User: The target is the pre-rRNA-processing protein PNO1: MDTDVISPQQVELTAEEVKQNNDVEMKSEKPDFAPLKASELNGGKKEFRRVLIPPHRMTPLKNNWLKIYTPLVQHMKLQVKMNLKKKAVEIKSSKYTEDLGAIQKGHDFVRAFALGFEVEDAIALLRLDDLYIDTFEIKDVKTLHGDHLSRAIGRIAGKNGKTKFAIENASRTRIVVADTKIHVLGSYQNIRIAKNAISSLIMGSPPGKVYSHLRNVSSRIRERF

The starting minibinder is: MRELTFEEKLEMIQSIYDEIGDAEEAIRIFLWRLENERGQWLDHVLLVRLMKELDEYVKRKQQ

A model of the two together, with the target as the first chain:
């Protein structure tokens, strides 16, 4: 048993678990065992988040509002509002919010949309705990100016977006190129794979070489799982 | 500013549907007005209730 590896504090938690179970049994002579809601565990404090939406994302936000609104309100049990004056999405917990992490997941979902991710890709942030967004600039990889910077951006996307799609599929990520910033959505390991591929393209490696290496790395990962 | 009752919200969304003829668009416009003109929020209970009542209204209107 890993109890010896676990600190003395975890042994105390085990004793508290027995003590807490006895308290629950004694109180179960009274009525309901409704699970505590996030507001009750959070000391009753309301949680609020505001996500600013870039001007160029406001029209997509309006067009996709139901696709964004419905999961947040119906499934996460949050309350959500589009604030047109502030050009923001405002999110707060409700009395029905059950998941302690719900508002942070809702915030991350809306932020992903604001960064340029499609709703269909960003929605995974509501369902999975191990997804992140990593943002880096092309200049963090290589100093480029003028036409060379524009060409680097074009190389990352590729003809008809094919380069980007290949990296996304092989690394199991989603990638948004926003001017000189690159956003990558995925698990920690998968983000690293995608970043390495993107960095190689920025450094000037031929796409074919990048694809070959990417497939090799992805194949080794699949064999291990 | 007084919060709209459920019945007032329902009347509002039904009125929008009558003007536009599309339920999904009526919901979007209703939410925009509720959120920005009245500064009000919906929880999941009210949202589900409104959508159910609107669906029934639409079915009656299509007969």
């Amino acid at each position: 048993m890993d109890t010896d590896v676990i600190s003395p504090q975890q042994v105390e938690l085990t004793a508290e678990e027995v003590k807490q179970n006895n308290d629950v049994e004694m109180k179960s002579e009274k009525p309901d065992f409704a699970p505590l809601k996030a507001s009750e565990l959070n000391g009753g404090k309301k949680e609020f988040r505001r996500v600013l939406i870039p001007p160029h994302r406001m029209t997509p936000l309006k067009n996709n509002w139901l696709k964004i609104y419905t999961p947040l309100v119906q499934h996460m049990k949050l309350q959500v509002k589009m604030n047109l004056k502030k050009k923001a999405v405002e999110i707060k917990s409700s009395k029905y919010t059950e998941d302690l992490g719900a508002i942070q997941k809702g915030h991350d979902f809306v932020r992903a949309f604001a960064l340029g991710f499609e709703v269909e890709d960003a929605i995974a942030l509501l369902r999975l705990d191990d997804l992140y967004i990593d943002t880096f600039e092309i200049k963090d990889v290589k100093t480029l100016h003028g036409d060379h910077l524009s060409r680097a951006i074009g190389r990352i996307a590729g003809k008809n977006g094919k380069t980007k799609f290949a990296i996304e599929n092989a690394s199991r990520t989603r990638i948004v190129v926003a001017d000189t910033k690159i956003h990558v959505l995925g698990s920690y390991q998968n983000i690293r794979i995608a970043k390495n591929a993107i960095s190689s393209l920025i450094m000037g490696s031929p796409p074919g070489k990048v694809y070959s290496h990417l497939r090799n790395v992805s194949s080794r990962i699949r064999e291990r799982f | 500013m007084r919060e709209l009752t459920f019945e007032e919200k329902l009347e509002m969304i039904q009125s929008i549907y009558d003007e536009i003829g599309d339920a999904e668009e009526a919901i979007r416009i209703f939410l925009w007005r509720l959120e920005n003109e009245r500064g009000q929020w919906l929880d999941h209970v009210l949202l589900v209730r409104l959508m159910k009542e609107l669906d029934e209204y639409v079915k009656r209107k299509q007969q």

Reply: All structures and all effects on binding discussed here are computed, not measured.

User: Is it correct to say that the E35S mutant outperforms the starting design in binding PNO1?

Reply: Yes, it is predicted to do so by a wide margin, and it becomes the best design so far. In the binder's second helix, Glu35 hydrogen-bonds to target Trp65 and the backbone of Met82. Serine gives up those bonds and rests against target Lys81 and Met82. Binder Asn36 also loses its hydrogen bonds to the target backbone, but binder Arg28 gains contact with target Asn63 and Trp65, and binder Trp32 with target Leu61. A smaller side chain may let the helix settle better while avoiding the cost of burying a charge.

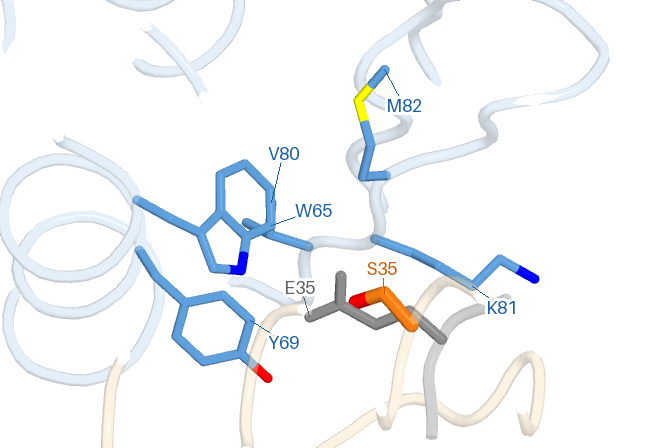
E35S, with the old side chain in gray, the new one in orange, and target Trp65, Tyr69, Val80, Lys81 and Met82 in blue. The close-ups each come from a single predicted structure, whose polar contacts are dashed; the text follows the consensus of the predictions, so the two can differ.

User: How is binding affected by S35L?

Reply: Very negatively, by prediction, so Ser35 stays. Serine lies against target Lys81 and Met82, whereas the leucine mutant cannot be reliably placed on the target. Since both glutamate and the uncharged leucine fare much worse than serine, limited room is a plausible explanation.

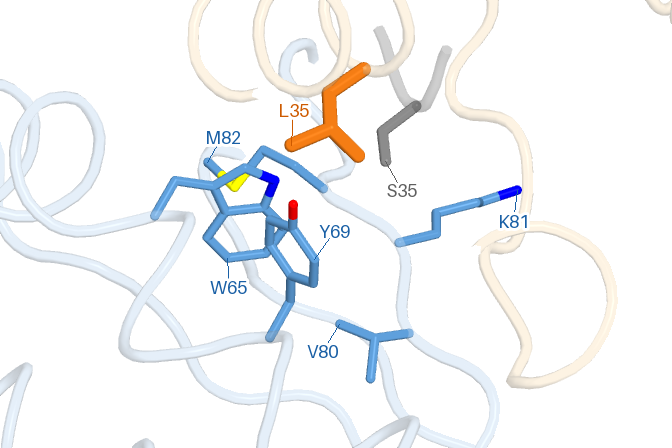
S35L beside target Trp65, Lys81 and Met82.

User: Would swapping the best design so far for the D43V mutant improve our binder?

Reply: No, it is a large predicted setback. Asp43, in the loop between the binder's second and third helices, touches target Tyr96, and with valine no dependable bound arrangement emerges. Aspartate just ahead of a helix often caps it, which valine cannot do, so the substitution may disturb the local structure.

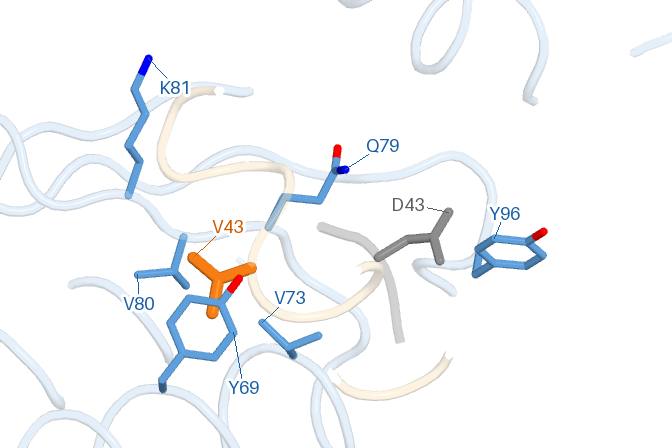
D43V laid onto the earlier design's pose, with target residues including Val73, Gln79 and Tyr96.

User: Predict the consequence of M51Y for target engagement.

Reply: Much weaker engagement is expected. Met51, in the binder's third helix, only grazes target Gln74, and tyrosine instead brushes target Leu66. Elsewhere, new hydrogen bonds form to the backbone of target Val80 and Met82, while binder Ile27 loses target Leu66 and binder Arg28 loses target Trp65. The bulky ring may shift the binder's seating, though these mixed changes do not clearly explain so large a drop.

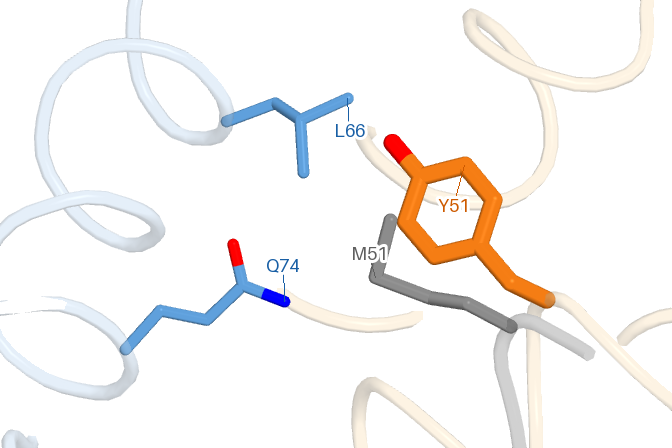
M51Y with target Leu66 and Gln74.

User: Could W32H weaken the interaction with the target?

Reply: Yes, it is predicted to weaken it severely. Trp32, in the binder's second helix, nestles against target Leu61, Lys62, Trp65 and Met82. The histidine mutant has no trustworthy bound position, probably because a smaller, more polar ring covers this largely nonpolar patch poorly.

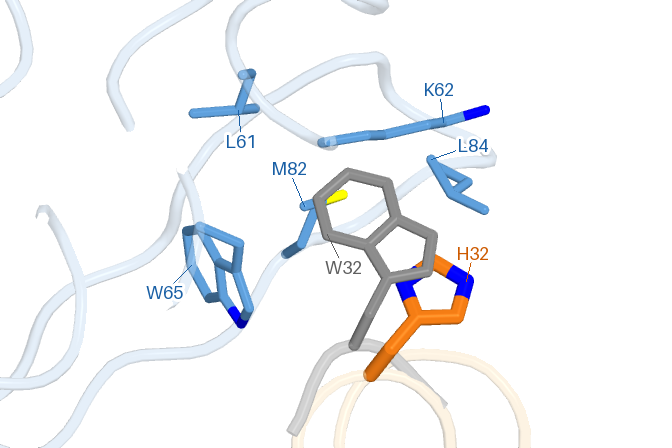
W32H among target Leu61, Lys62, Trp65, Met82 and Leu84.

User: If the best design so far acquires W32M, which direction does binding move?

Reply: Downward, according to the predictions, so Trp32 stays. Methionine keeps contact with target Lys62, Trp65 and Met82 but misses Leu61. Binder Arg28 also loses target Trp65, although binder Asn36 regains hydrogen bonds to the backbone of target Met82 and Leu84. The decline is milder than with histidine, suggesting that a flexible hydrophobic chain replaces part of what the broad tryptophan ring supplies.

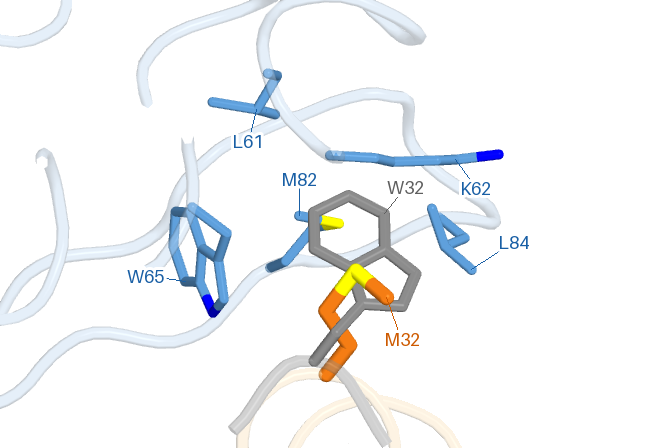
W32M among target Leu61, Lys62, Trp65, Met82 and Leu84.

User: Is it fair to say that the L47F mutant outperforms the best design so far?

Reply: Yes, its predicted binding is stronger, and Phe47 is carried forward with Ser35. Leucine and phenylalanine at this position in the binder's third helix both meet Tyr69, Val73 and Gln74 on a target helix. The partners are unchanged, so the gain may come from the larger aromatic ring filling the same surface more fully.

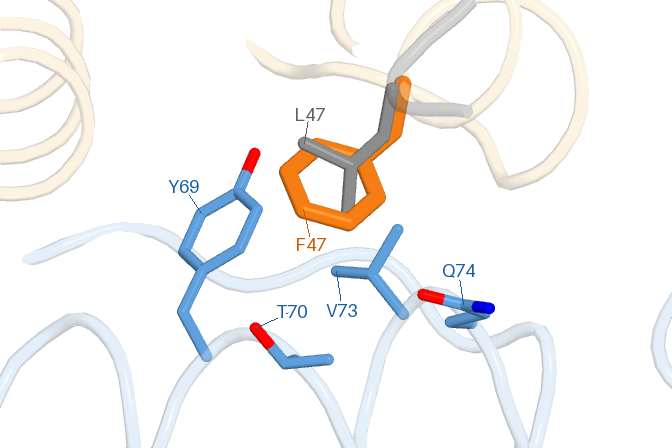
L47F facing target Tyr69, Thr70, Val73 and Gln74.

User: What does R28W do to binding?

Reply: It lowers predicted binding sharply. Arg28, in the binder's second helix, hydrogen-bonds to the backbone of target Lys62 and lies along Asn63 and Leu66. Tryptophan loses that bond and leans on target Lys62, Trp65 and Met82, which binder Trp32 also uses. Trp32 in turn trades target Leu61 for Leu84, and binder Phe47 loses target Gln74. The two tryptophans may compete for one patch and displace the binder.

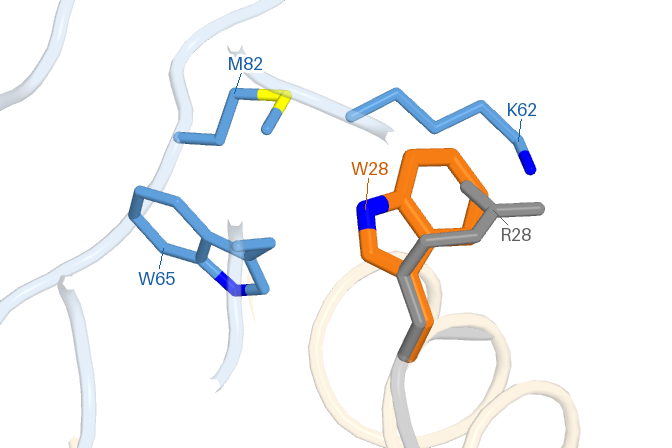
R28W, with the old binder laid onto the new pose, near target Lys62, Trp65 and Met82.

User: Would the I27K mutant be an improvement on the best design so far?

Reply: Yes, a predicted improvement, and Lys27 joins Ser35 and Phe47. Both isoleucine and lysine reach target Leu66 from the binder's second helix, and the only other change is a lost hydrogen bond between the backbone of binder Gly39 and target Lys81. The contacts do not explain the gain. Lysine might keep the nonpolar contact through its carbon chain while its charged tip faces water.

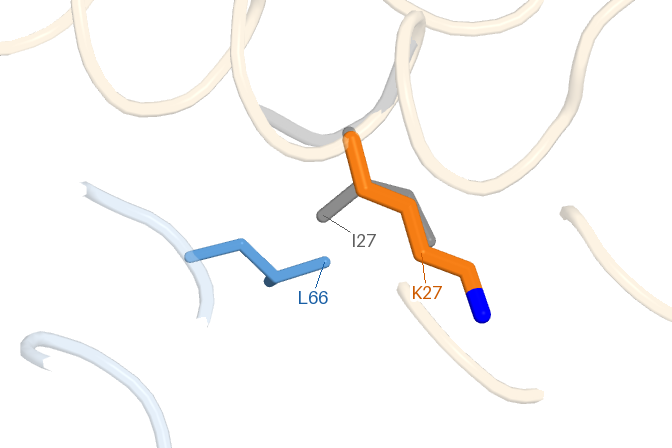
I27K next to target Leu66.

User: What consequence do you expect from L46E?

Reply: Essentially no change in predicted engagement, so Leu46 remains. Neither side chain makes lasting contact with the target from this spot in the binder's third helix, which probably explains the tolerance. Binder Gly39 regains its bond to target Lys81 and binder Leu42 meets target Tyr69, without evident benefit.

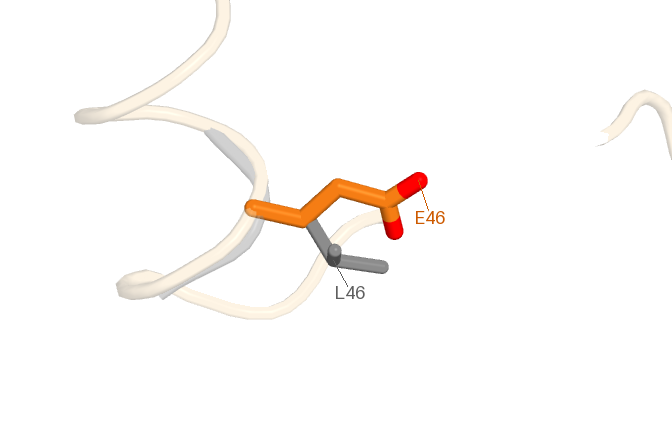
L46E, with no target residue close enough to be drawn.

User: Could F47E weaken the interaction?

Reply: Yes, modelled binding falls steeply. Binder Phe47 now spans target Tyr69, Thr70, Val73 and Gln74, whereas glutamate reaches only Tyr69. Binder Ser35 and Asp43 also lose contacts, despite gains by binder Trp41 and Leu42. A carboxylate is costly to remove from water and seems ill suited to a surface that accepts leucine and prefers phenylalanine.

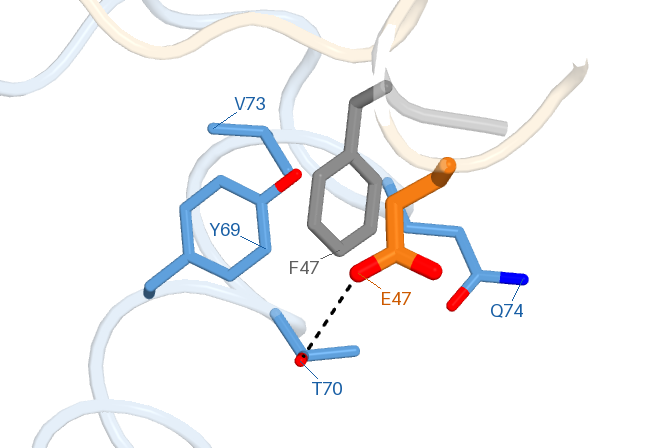
F47E facing target Tyr69, Thr70, Val73 and Gln74.

User: Suppose the best design so far acquires E24D. Which way does binding move?

Reply: It is predicted to stay about flat, and Glu24 is kept. Glutamate, in the binder's second helix, skims target Leu66, and aspartate sits against it more fully. The substitution preserves the charge and adds no new partner, which may be why it matters little.

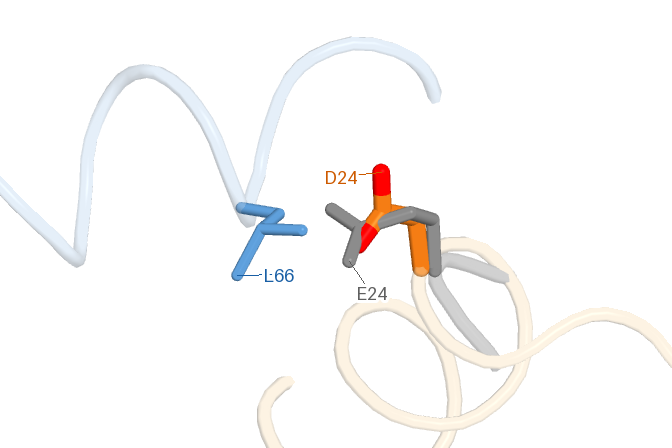
E24D next to target Leu66.

User: Is it correct that the G39S mutant outperforms the best design so far?

Reply: No, predicted performance is on par, so Gly39 stays. This binder loop glycine has only a glancing contact with target Lys81, while serine hydrogen-bonds to it. Such a bond may simply replace bonds to water, leaving little net gain.

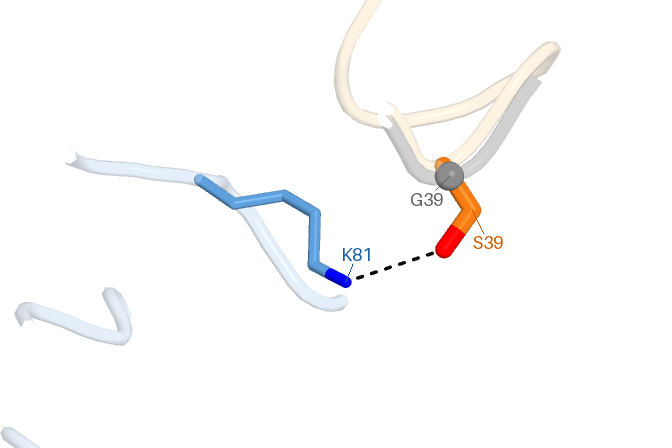
G39S next to target Lys81.

User: How is binding affected by W41Y?

Reply: Hardly at all, by prediction, and Trp41 is retained. From the binder's loop, tryptophan spreads over target Phe48, Gln79, Val80, Lys81, Glu90 and Lys92, all in strands. Tyrosine loses Phe48 and Glu90 but keeps the rest, and the backbone of binder Gly39 bonds to target Lys81. Tryptophan's extra reach appears dispensable.

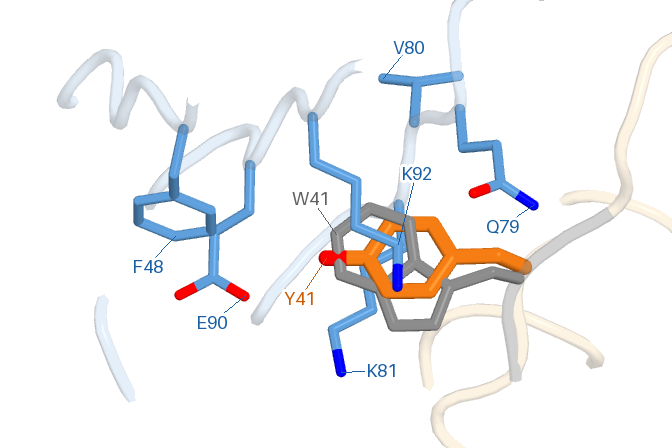
W41Y with target Phe48, Gln79, Val80, Lys81, Glu90 and Lys92.

User: Would switching to the W41T mutant improve our binder?

Reply: No, it is a predicted sideways move, and Trp41 again stays. Of tryptophan's target partners, threonine keeps only Gln79 and Lys81, while the backbone of binder Leu42 gains a hydrogen bond to target Tyr69. That bond may compensate, or the large ring may contribute less than its footprint suggests.

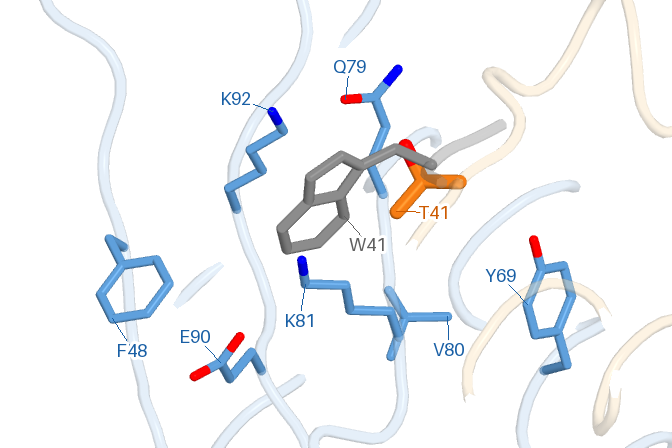
W41T with target residues including Phe48, Tyr69, Gln79 and Lys81.

User: Predict what L31E does to target engagement.

Reply: Far weaker engagement is expected, so Leu31 stays. In the binder's second helix, it presses against target Tyr69, and its backbone hydrogen-bonds to target Trp65. The glutamate mutant yields no convincing complex, plausibly because it brings a charge up against these aromatic side chains.

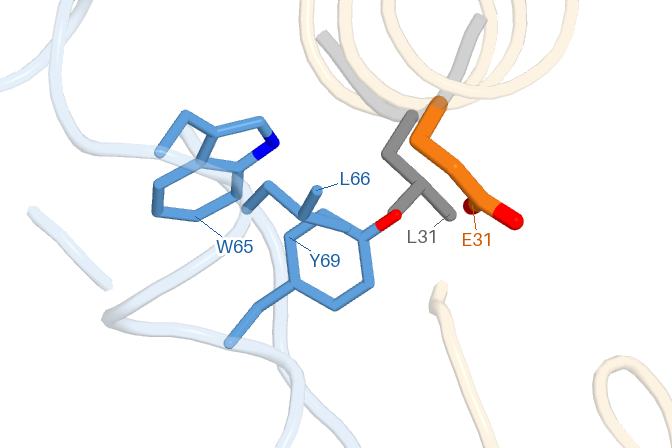
L31E beside target Trp65, Leu66 and Tyr69.

User: Which design is best overall?

Reply: The E35S/L47F/I27K mutant, which has a confidently modelled interface and is predicted to bind far better than the starting design: MRELTFEEKLEMIQSIYDEIGDAEEAKRIFLWRLSNERGQWLDHVLFVRLMKELDEYVKRKQQ

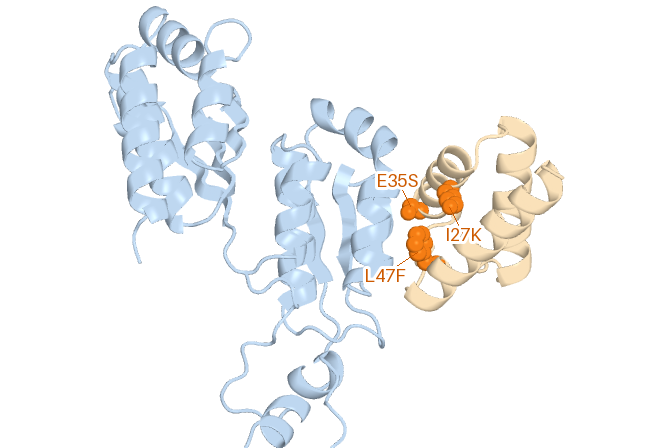
The final complex, with the target in pale blue, the binder in pale orange and the E35S/L47F/I27K side chains as orange spheres.

User: What does this target want from a binder?

Reply: The predictions favor hydrophobic side chains along the target's helical surface: binder Trp32 against target Leu61, Trp65 and the nearby strand residue Met82, binder Leu31 against target Tyr69, and binder Phe47 across target Tyr69, Thr70, Val73 and Gln74. Around these, they favor a small serine at binder position 35, arginine at 28 to reach the backbone of target Lys62, lysine at 27 beside target Leu66, and aspartate at 43 beside target Tyr96.

Binder positions 24, 39, 41 and 46 tolerate the substitutions tried, even though Trp41 covers a broad area. On the binder, the predictions argue against glutamate at 31 or 47, glutamate or leucine at 35, histidine or methionine at 32, valine at 43, and bulky aromatic rings at 28 or 51.